Shaping a nanobody to fit CutA

The starting design is a nanobody that lies against a mostly helical patch of its target, the periplasmic divalent cation tolerance protein CutA from Parvibaculaceae. All structures and binding effects here come from computation rather than measurement.

Target: MSDPDAIVFIYLTAPSQAEAERLAGAVIEAGQAACVNMLPGMKSMYMWQGALQSESEVAMLFKTTRQKCKAAMETIVRMHPYDTPAVTAFAACDVDPRFAAWVNAETQDKN

Starting nanobody: DVQLVESGGGLVQPGGSLRLSCAASESIFGKRLMAWYRQGPGEQRELVAVIFLSGYLIYADSVKGRFTISRDNAKNMVYLLMSNLRPEDTAVYYCNRDRTDPWGQGTQVTVSS

Numbering runs sequentially along each chain, not by an antibody scheme. The nanobody's framework residue Leu47 and CDR2 residues Val50, Phe52, Ser54 and Ile58 cover CutA's helix from Ala18 to Glu29. Its CDR3 residues Asp98, Arg99 and Thr100 meet the region around CutA's Arg78. Each candidate makes replacements in the nanobody and is compared with the baseline, the best design so far, which changes only when beaten.

Problem: Leu33 grazes CutA's Arg22, Ala26 and Met79, Phe52 rests on CutA's Arg22, Gly25 and Glu29, and Leu53 brushes that glutamate. If built, would the L33P, F52W, L53F candidate outbind the baseline?

Solution: Probably not; it is predicted to fall short. No reliable pose emerges. Proline may distort the backbone, or the larger rings may crowd the helix.

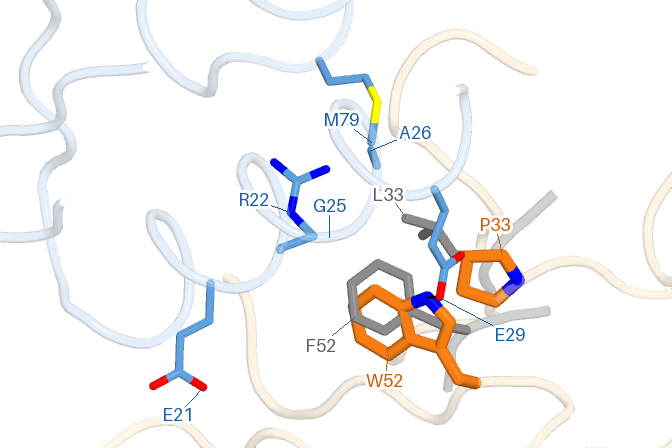
F52W and L33P near CutA's Arg22, Gly25 and Glu29, with old side chains gray, new ones orange and target residues blue. Throughout, dashed lines are the polar contacts of just the one model drawn; the discussion ignores those that don't recur across predictions.

Problem: Leu33 and Tyr56 touch CutA only lightly, while Asp98 forms a salt bridge with CutA's Arg78 and leans on its Met79. If L33I, Y56K and D98E were made, would binding suffer?

Solution: Yes, predicted binding suffers, and the placement is uncertain. Glutamate keeps the charge, but its extra length may fit poorly.

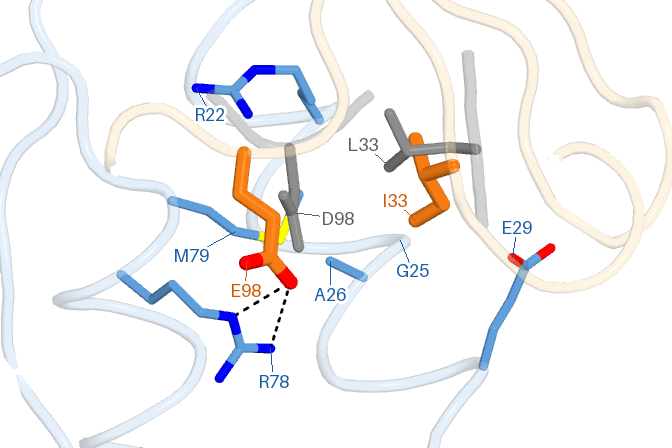
D98E and L33I near CutA's Arg22, Arg78 and Met79.

Problem: Asp98 pairs with CutA's Arg78, and Thr100 lies against the same arginine. Identify the impact of D98Y and T100V on binding strength.

Solution: Computed strength decreases, with no dependable pose. Tyrosine cannot form a salt bridge, a plausible cost, though valine may contribute.

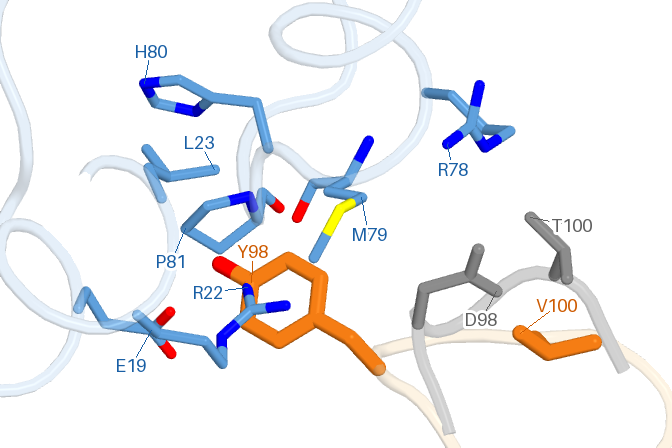
D98Y and T100V, overlaid on the baseline pose near CutA's Arg78 and Met79.

Problem: Ser54 hydrogen-bonds to CutA's Glu29 through backbone and side chain, and Tyr59 skims CutA's Ala18. Would a candidate with S54H and Y59I beat the baseline?

Solution: Probably not; weaker binding is expected. The pose is unresolved, but histidine may be too bulky to copy serine's close approach.

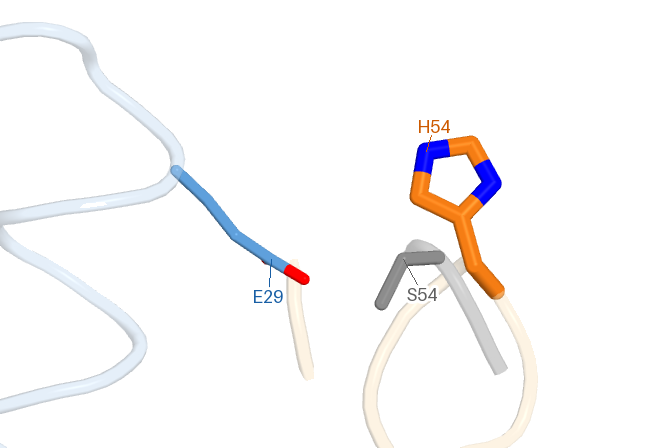
S54H beside CutA's Glu29.

Problem: Leu33 and Tyr56 make glancing contacts, while Asp98 holds CutA's Arg78. Would L33F, Y56S and D98P hurt binding?

Solution: Yes, modelled binding suffers, and no clear pose results. Proline removes the charge and constrains CDR3, either of which could matter alongside the other replacements.

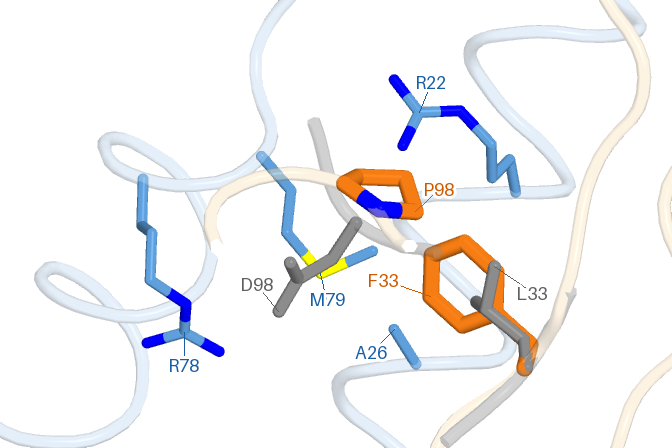
L33F and D98P, overlaid on the baseline pose near CutA's Arg22 and Arg78.

Problem: Phe52 covers the helix around CutA's Gly25, and Leu53 just reaches CutA's Glu29. Identify the impact of F52G and L53F.

Solution: Predicted binding strength decreases, without a trustworthy pose. Glycine probably leaves a gap that a ring next door cannot fill.

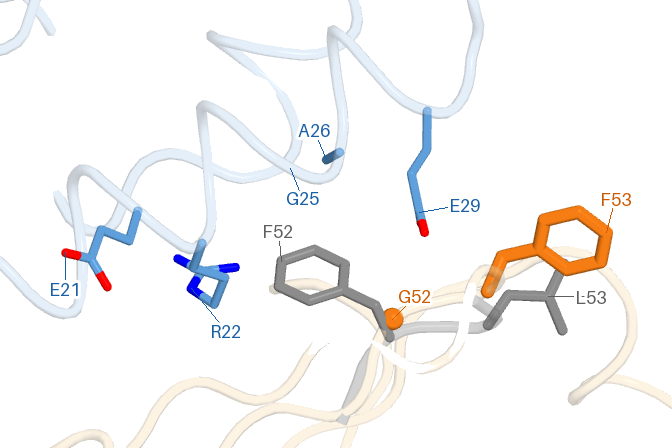
F52G and L53F near CutA's Arg22, Gly25 and Glu29.

Problem: Arg32 sits near CutA's Arg78, Tyr56 grazes CutA's Glu21, and Arg99 rests on CutA's Pro81 close to its Arg22. If built, would the R32I, Y56R, R99K candidate outbind the baseline?

Solution: Most likely, yes; it is predicted to bind better and becomes the baseline. Ile32 packs against CutA's Ala26, while Arg56 remains peripheral. Lys99 hydrogen-bonds to the backbone of CutA's Val77, Arg78, His80 and Tyr82. The nanobody's Tyr37 gains a hydrogen bond to CutA's Arg22, though Ser54 loses its backbone bond. Less repulsion between positive charges probably helps, as may lysine's attraction to carbonyls at a helix end, but the effects cannot be separated.

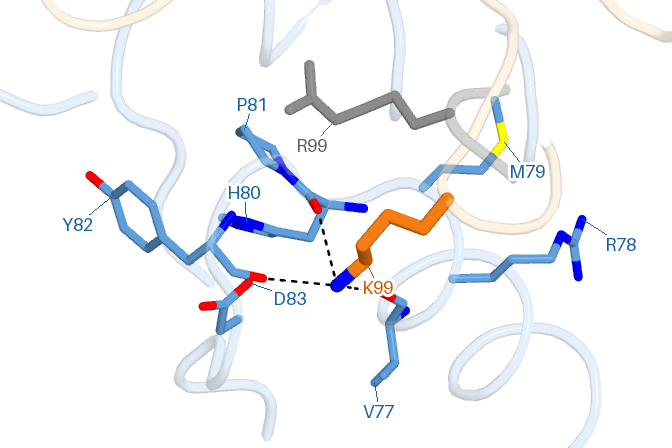
R99K near CutA's Val77, Arg78, His80 and Tyr82.

Problem: Phe52 still covers CutA's helix, and Asp98 engages CutA's Arg78 and Met79. If F52A and D98Y were made, would binding suffer?

Solution: Yes, predicted binding suffers greatly, and the pose is unreliable. Both helix packing and charge pairing are probably lost.

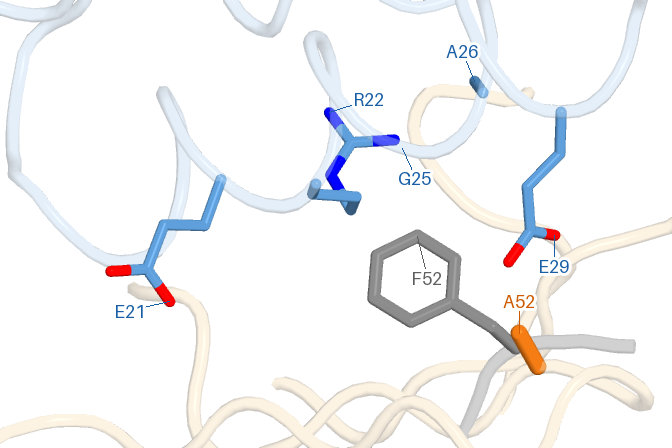
F52A, overlaid on the baseline pose near CutA's Arg22, Gly25 and Glu29.

Problem: Phe52 contacts CutA's Arg22, Gly25 and Glu29, while Leu53 hardly meets that glutamate. Identify the impact of F52L and L53K.

Solution: Computed binding strength increases, and both replacements join the baseline. Leu52 keeps CutA's Gly25 and Glu29 covered, although it and Leu33 let go of CutA's Arg22. The backbones of Lys53 and Ser54 now hydrogen-bond to the glutamate. The smaller leucine may let the loop settle, and lysine may suit the nearby negative charge.

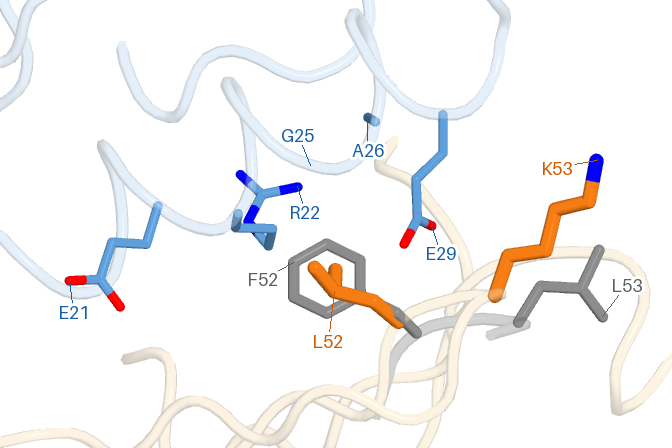
F52L and L53K near CutA's Gly25 and Glu29.

Problem: Asp98 pairs with CutA's Arg78, and Lys99 bonds to the backbone of CutA's His80. Would a candidate with D98W and K99M beat the baseline?

Solution: Probably not; it is predicted to fall far short. Its placement is unclear, but neither uncharged side chain is likely to reproduce those polar interactions.

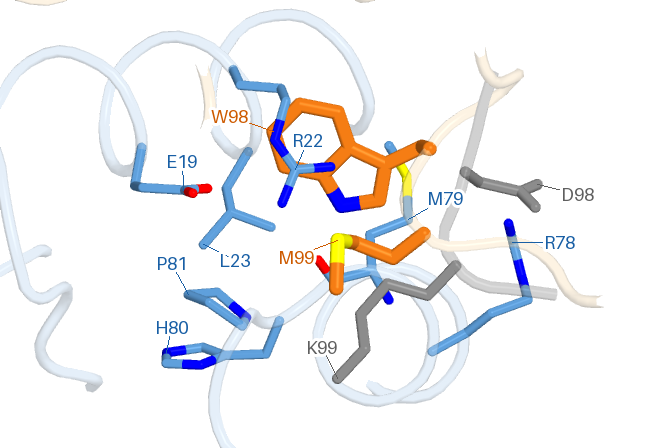
K99M and D98W, overlaid on the baseline pose near CutA's Arg78 and His80.

Problem: Val50 lies against CutA's Arg22, and Thr100 against CutA's Arg78. Would V50N and T100Y hurt binding?

Solution: Yes, modelled binding suffers badly, with no settled pose. Asparagine may pack poorly along arginine's hydrocarbon stem, and tyrosine may be too large.

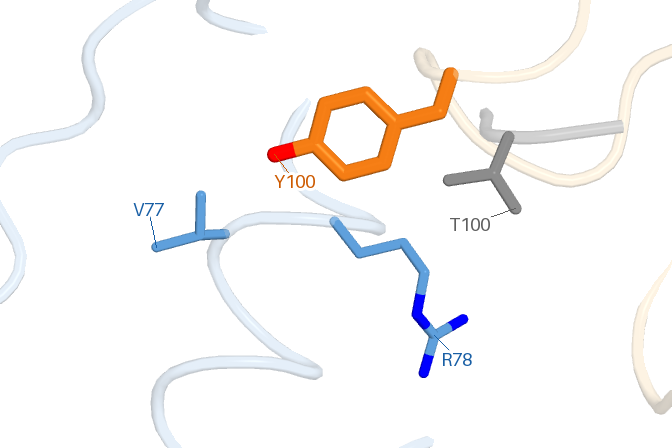
T100Y beside CutA's Val77 and Arg78.

Problem: Leu52 covers CutA's Gly25 and Glu29, Lys53 makes a backbone bond to that glutamate, and Ile58 rests on CutA's Ala18 and Glu21. Identify the impact of L52F, K53L and I58V.

Solution: Predicted binding strength decreases. Phe52 and Leu33 regain CutA's Arg22 and Val58 keeps the same partners, but position 53 loses its hydrogen bond. That loss, or valine's smaller surface, may outweigh the added packing.

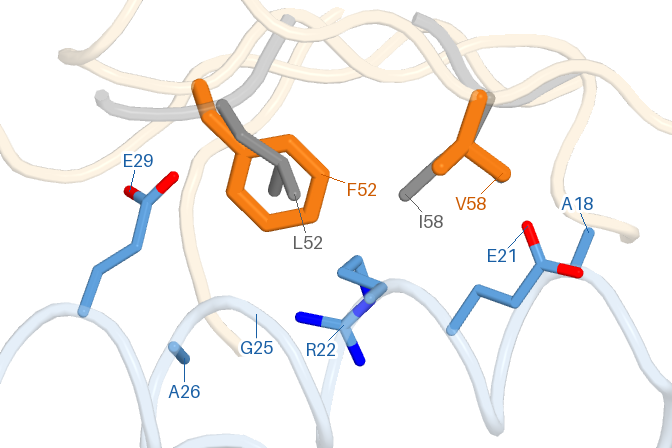
L52F and I58V near CutA's Ala18, Glu21, Arg22 and Glu29.

Problem: Leu52 sits over CutA's Gly25 and Glu29, and Asp98 engages CutA's Arg78 and Met79. If built, would the L52F, D98E candidate outbind the baseline?

Solution: Probably not; much weaker binding is expected. Phe52, Leu33 and Ile58 gain packing against CutA's Arg22. Glu98 keeps the salt bridge but loses CutA's Met79, suggesting that length matters as well as charge. The contacts do not explain so large a drop.

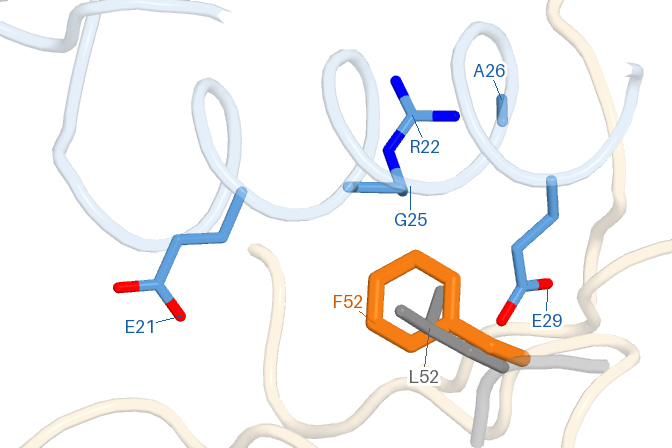
L52F near CutA's Arg22, Gly25 and Glu29.

Problem: Val50 touches CutA's Arg22, Ser54 bonds to CutA's Glu29, and Tyr59 brushes CutA's Ala18. If V50T, S54R and Y59G were made, would binding suffer?

Solution: Yes, computed binding suffers severely, and no credible pose remains. Despite its complementary charge, arginine may not fit where serine does, and glycine may loosen the strand.

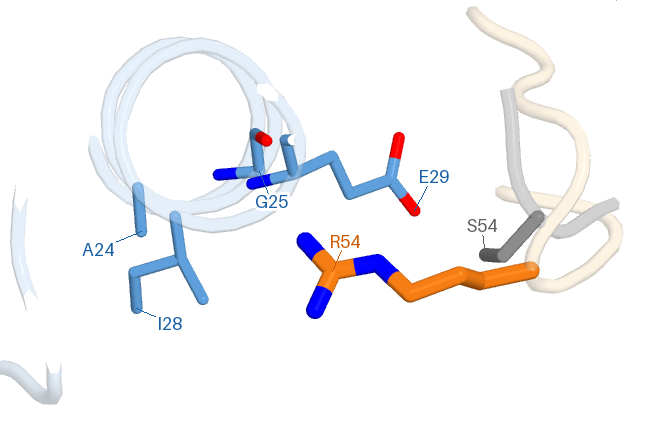
S54R, overlaid on the baseline pose near CutA's Ile28 and Glu29.

Problem: The nanobody's Phe29 and Lys31, in CDR1, make no lasting contact with CutA. Identify the impact of F29A and K31M.

Solution: Predicted binding strength increases, and both enter the baseline. Neither new residue steadily touches the target. Ile32 settles against CutA's Ala26, Leu33 moves from that alanine to CutA's Arg22, and Lys53 loses its backbone bond. The contacts give no clear explanation, though the loop's shape may change.

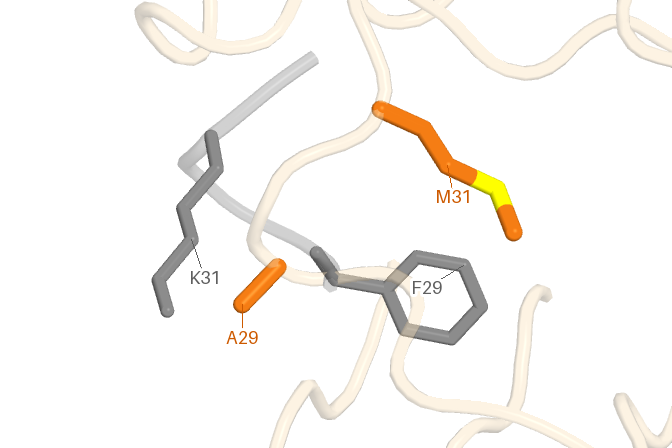
F29A and K31M, with no CutA residue close enough to draw.

Problem: Leu33 now rests on CutA's Arg22 and Met79, and Leu52 on CutA's Gly25 and Glu29. Would a candidate with L33P and L52Y beat the baseline?

Solution: Probably not; it is predicted to fall far short, with an uncertain pose. Proline may disrupt packing, and tyrosine may crowd the helix.

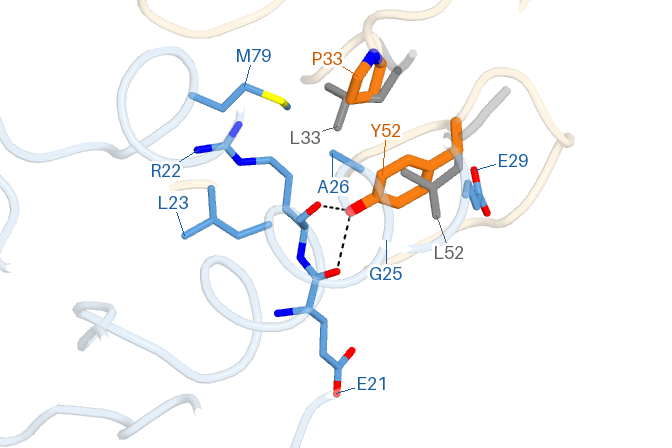
L52Y and L33P near CutA's Arg22, Gly25, Glu29 and Met79.

Problem: Leu33 and Leu52 pack along CutA's helix, while Asp98 pairs with CutA's Arg78. Would L33V, L52E and D98K hurt binding?

Solution: Yes, modelled binding suffers heavily. No firm pose emerges, but repulsion is plausible: Glu52 would face CutA's Glu29, and Lys98 would face CutA's Arg78.

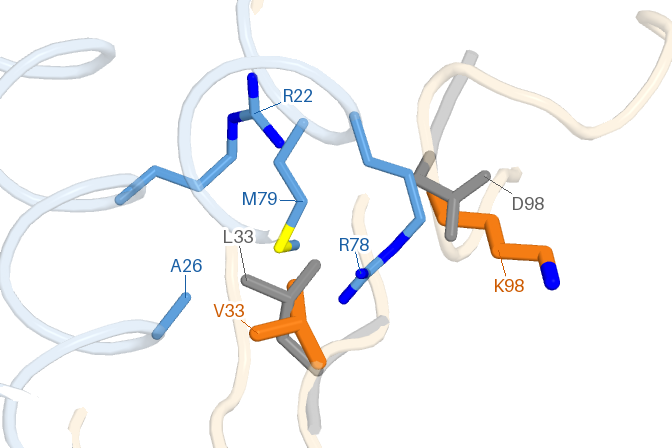
D98K and L33V, overlaid on the baseline pose near CutA's Arg22 and Arg78.

Problem: Arg56 skims CutA's Glu29, Ile58 covers CutA's Ala18 and Glu21, and Lys99 bonds to the backbone of CutA's Val77, His80 and Tyr82. Identify the impact of R56S, I58R and K99T.

Solution: Computed binding strength decreases sharply, and the placement is doubtful. Threonine is probably too short to reach lysine's partners, while arginine may spoil the packing at 58.

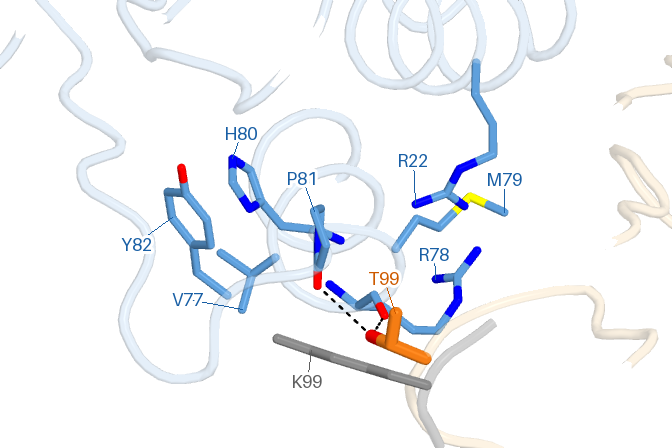
K99T near CutA's Val77, His80 and Tyr82.

Problem: Ile32 rests on CutA's Ala26, Lys53 grazes CutA's Glu29, and Ile58 covers CutA's Ala18 and Glu21. If built, would the I32R, K53L, I58V candidate outbind the baseline?

Solution: Probably not; far weaker binding is predicted. Leu53 and Val58 keep similar contacts. Arg32 hydrogen-bonds to CutA's Thr75 and Ala26 backbone but approaches CutA's Arg78. The pose shifts, and Asp98 stops packing against that arginine. Repulsion may outweigh the new bonds.

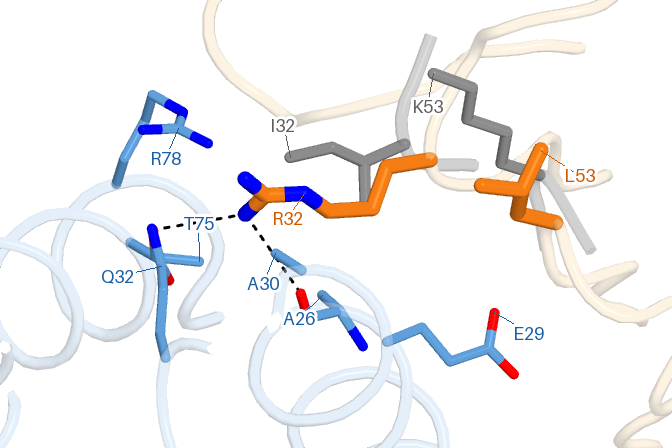
I32R and K53L near CutA's Ala26, Glu29, Thr75 and Arg78.

The best design overall carries F29A, K31M, R32I, F52L, L53K, Y56R and R99K. It is predicted to bind far better than the start, with moderate confidence in the modelled interface.

Final nanobody: DVQLVESGGGLVQPGGSLRLSCAASESIAGMILMAWYRQGPGEQRELVAVILKSGRLIYADSVKGRFTISRDNAKNMVYLLMSNLRPEDTAVYYCNRDKTDPWGQGTQVTVSS

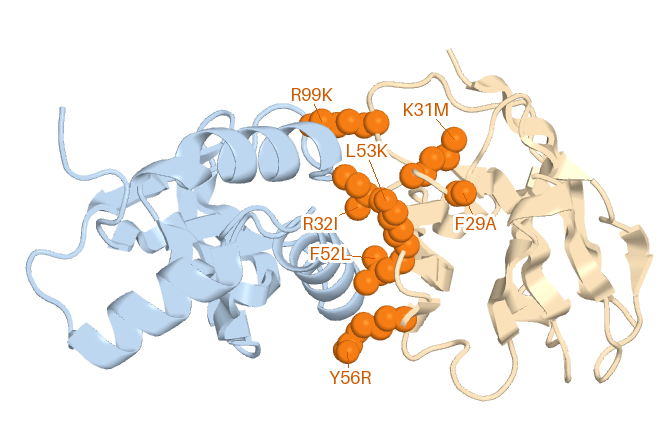
The final complex, with CutA pale blue, the nanobody pale orange and side chains that differ from the start as orange spheres.

Along CutA's helix from Ala18 to Glu29, the predictions favor aliphatic side chains on the nanobody: Ile32, Leu33, Leu47, Val50, Leu52 and Ile58. Hydroxyl groups complete this surface, with Tyr37 bonding to CutA's Arg22 and the small Ser54 to CutA's Glu29. In CDR3, they favor a short acid at 98 to pair with CutA's Arg78, lysine at 99 to reach the backbone where that second helix ends, and a compact threonine at 100.

Because the replacements come in groups, lessons about single positions remain inferences. The predictions nonetheless argue against positive charge at nanobody positions 32 and 98, proline at 33 or 98, a tiny, acidic or aromatic residue at 52, and bulk at 54 or 100.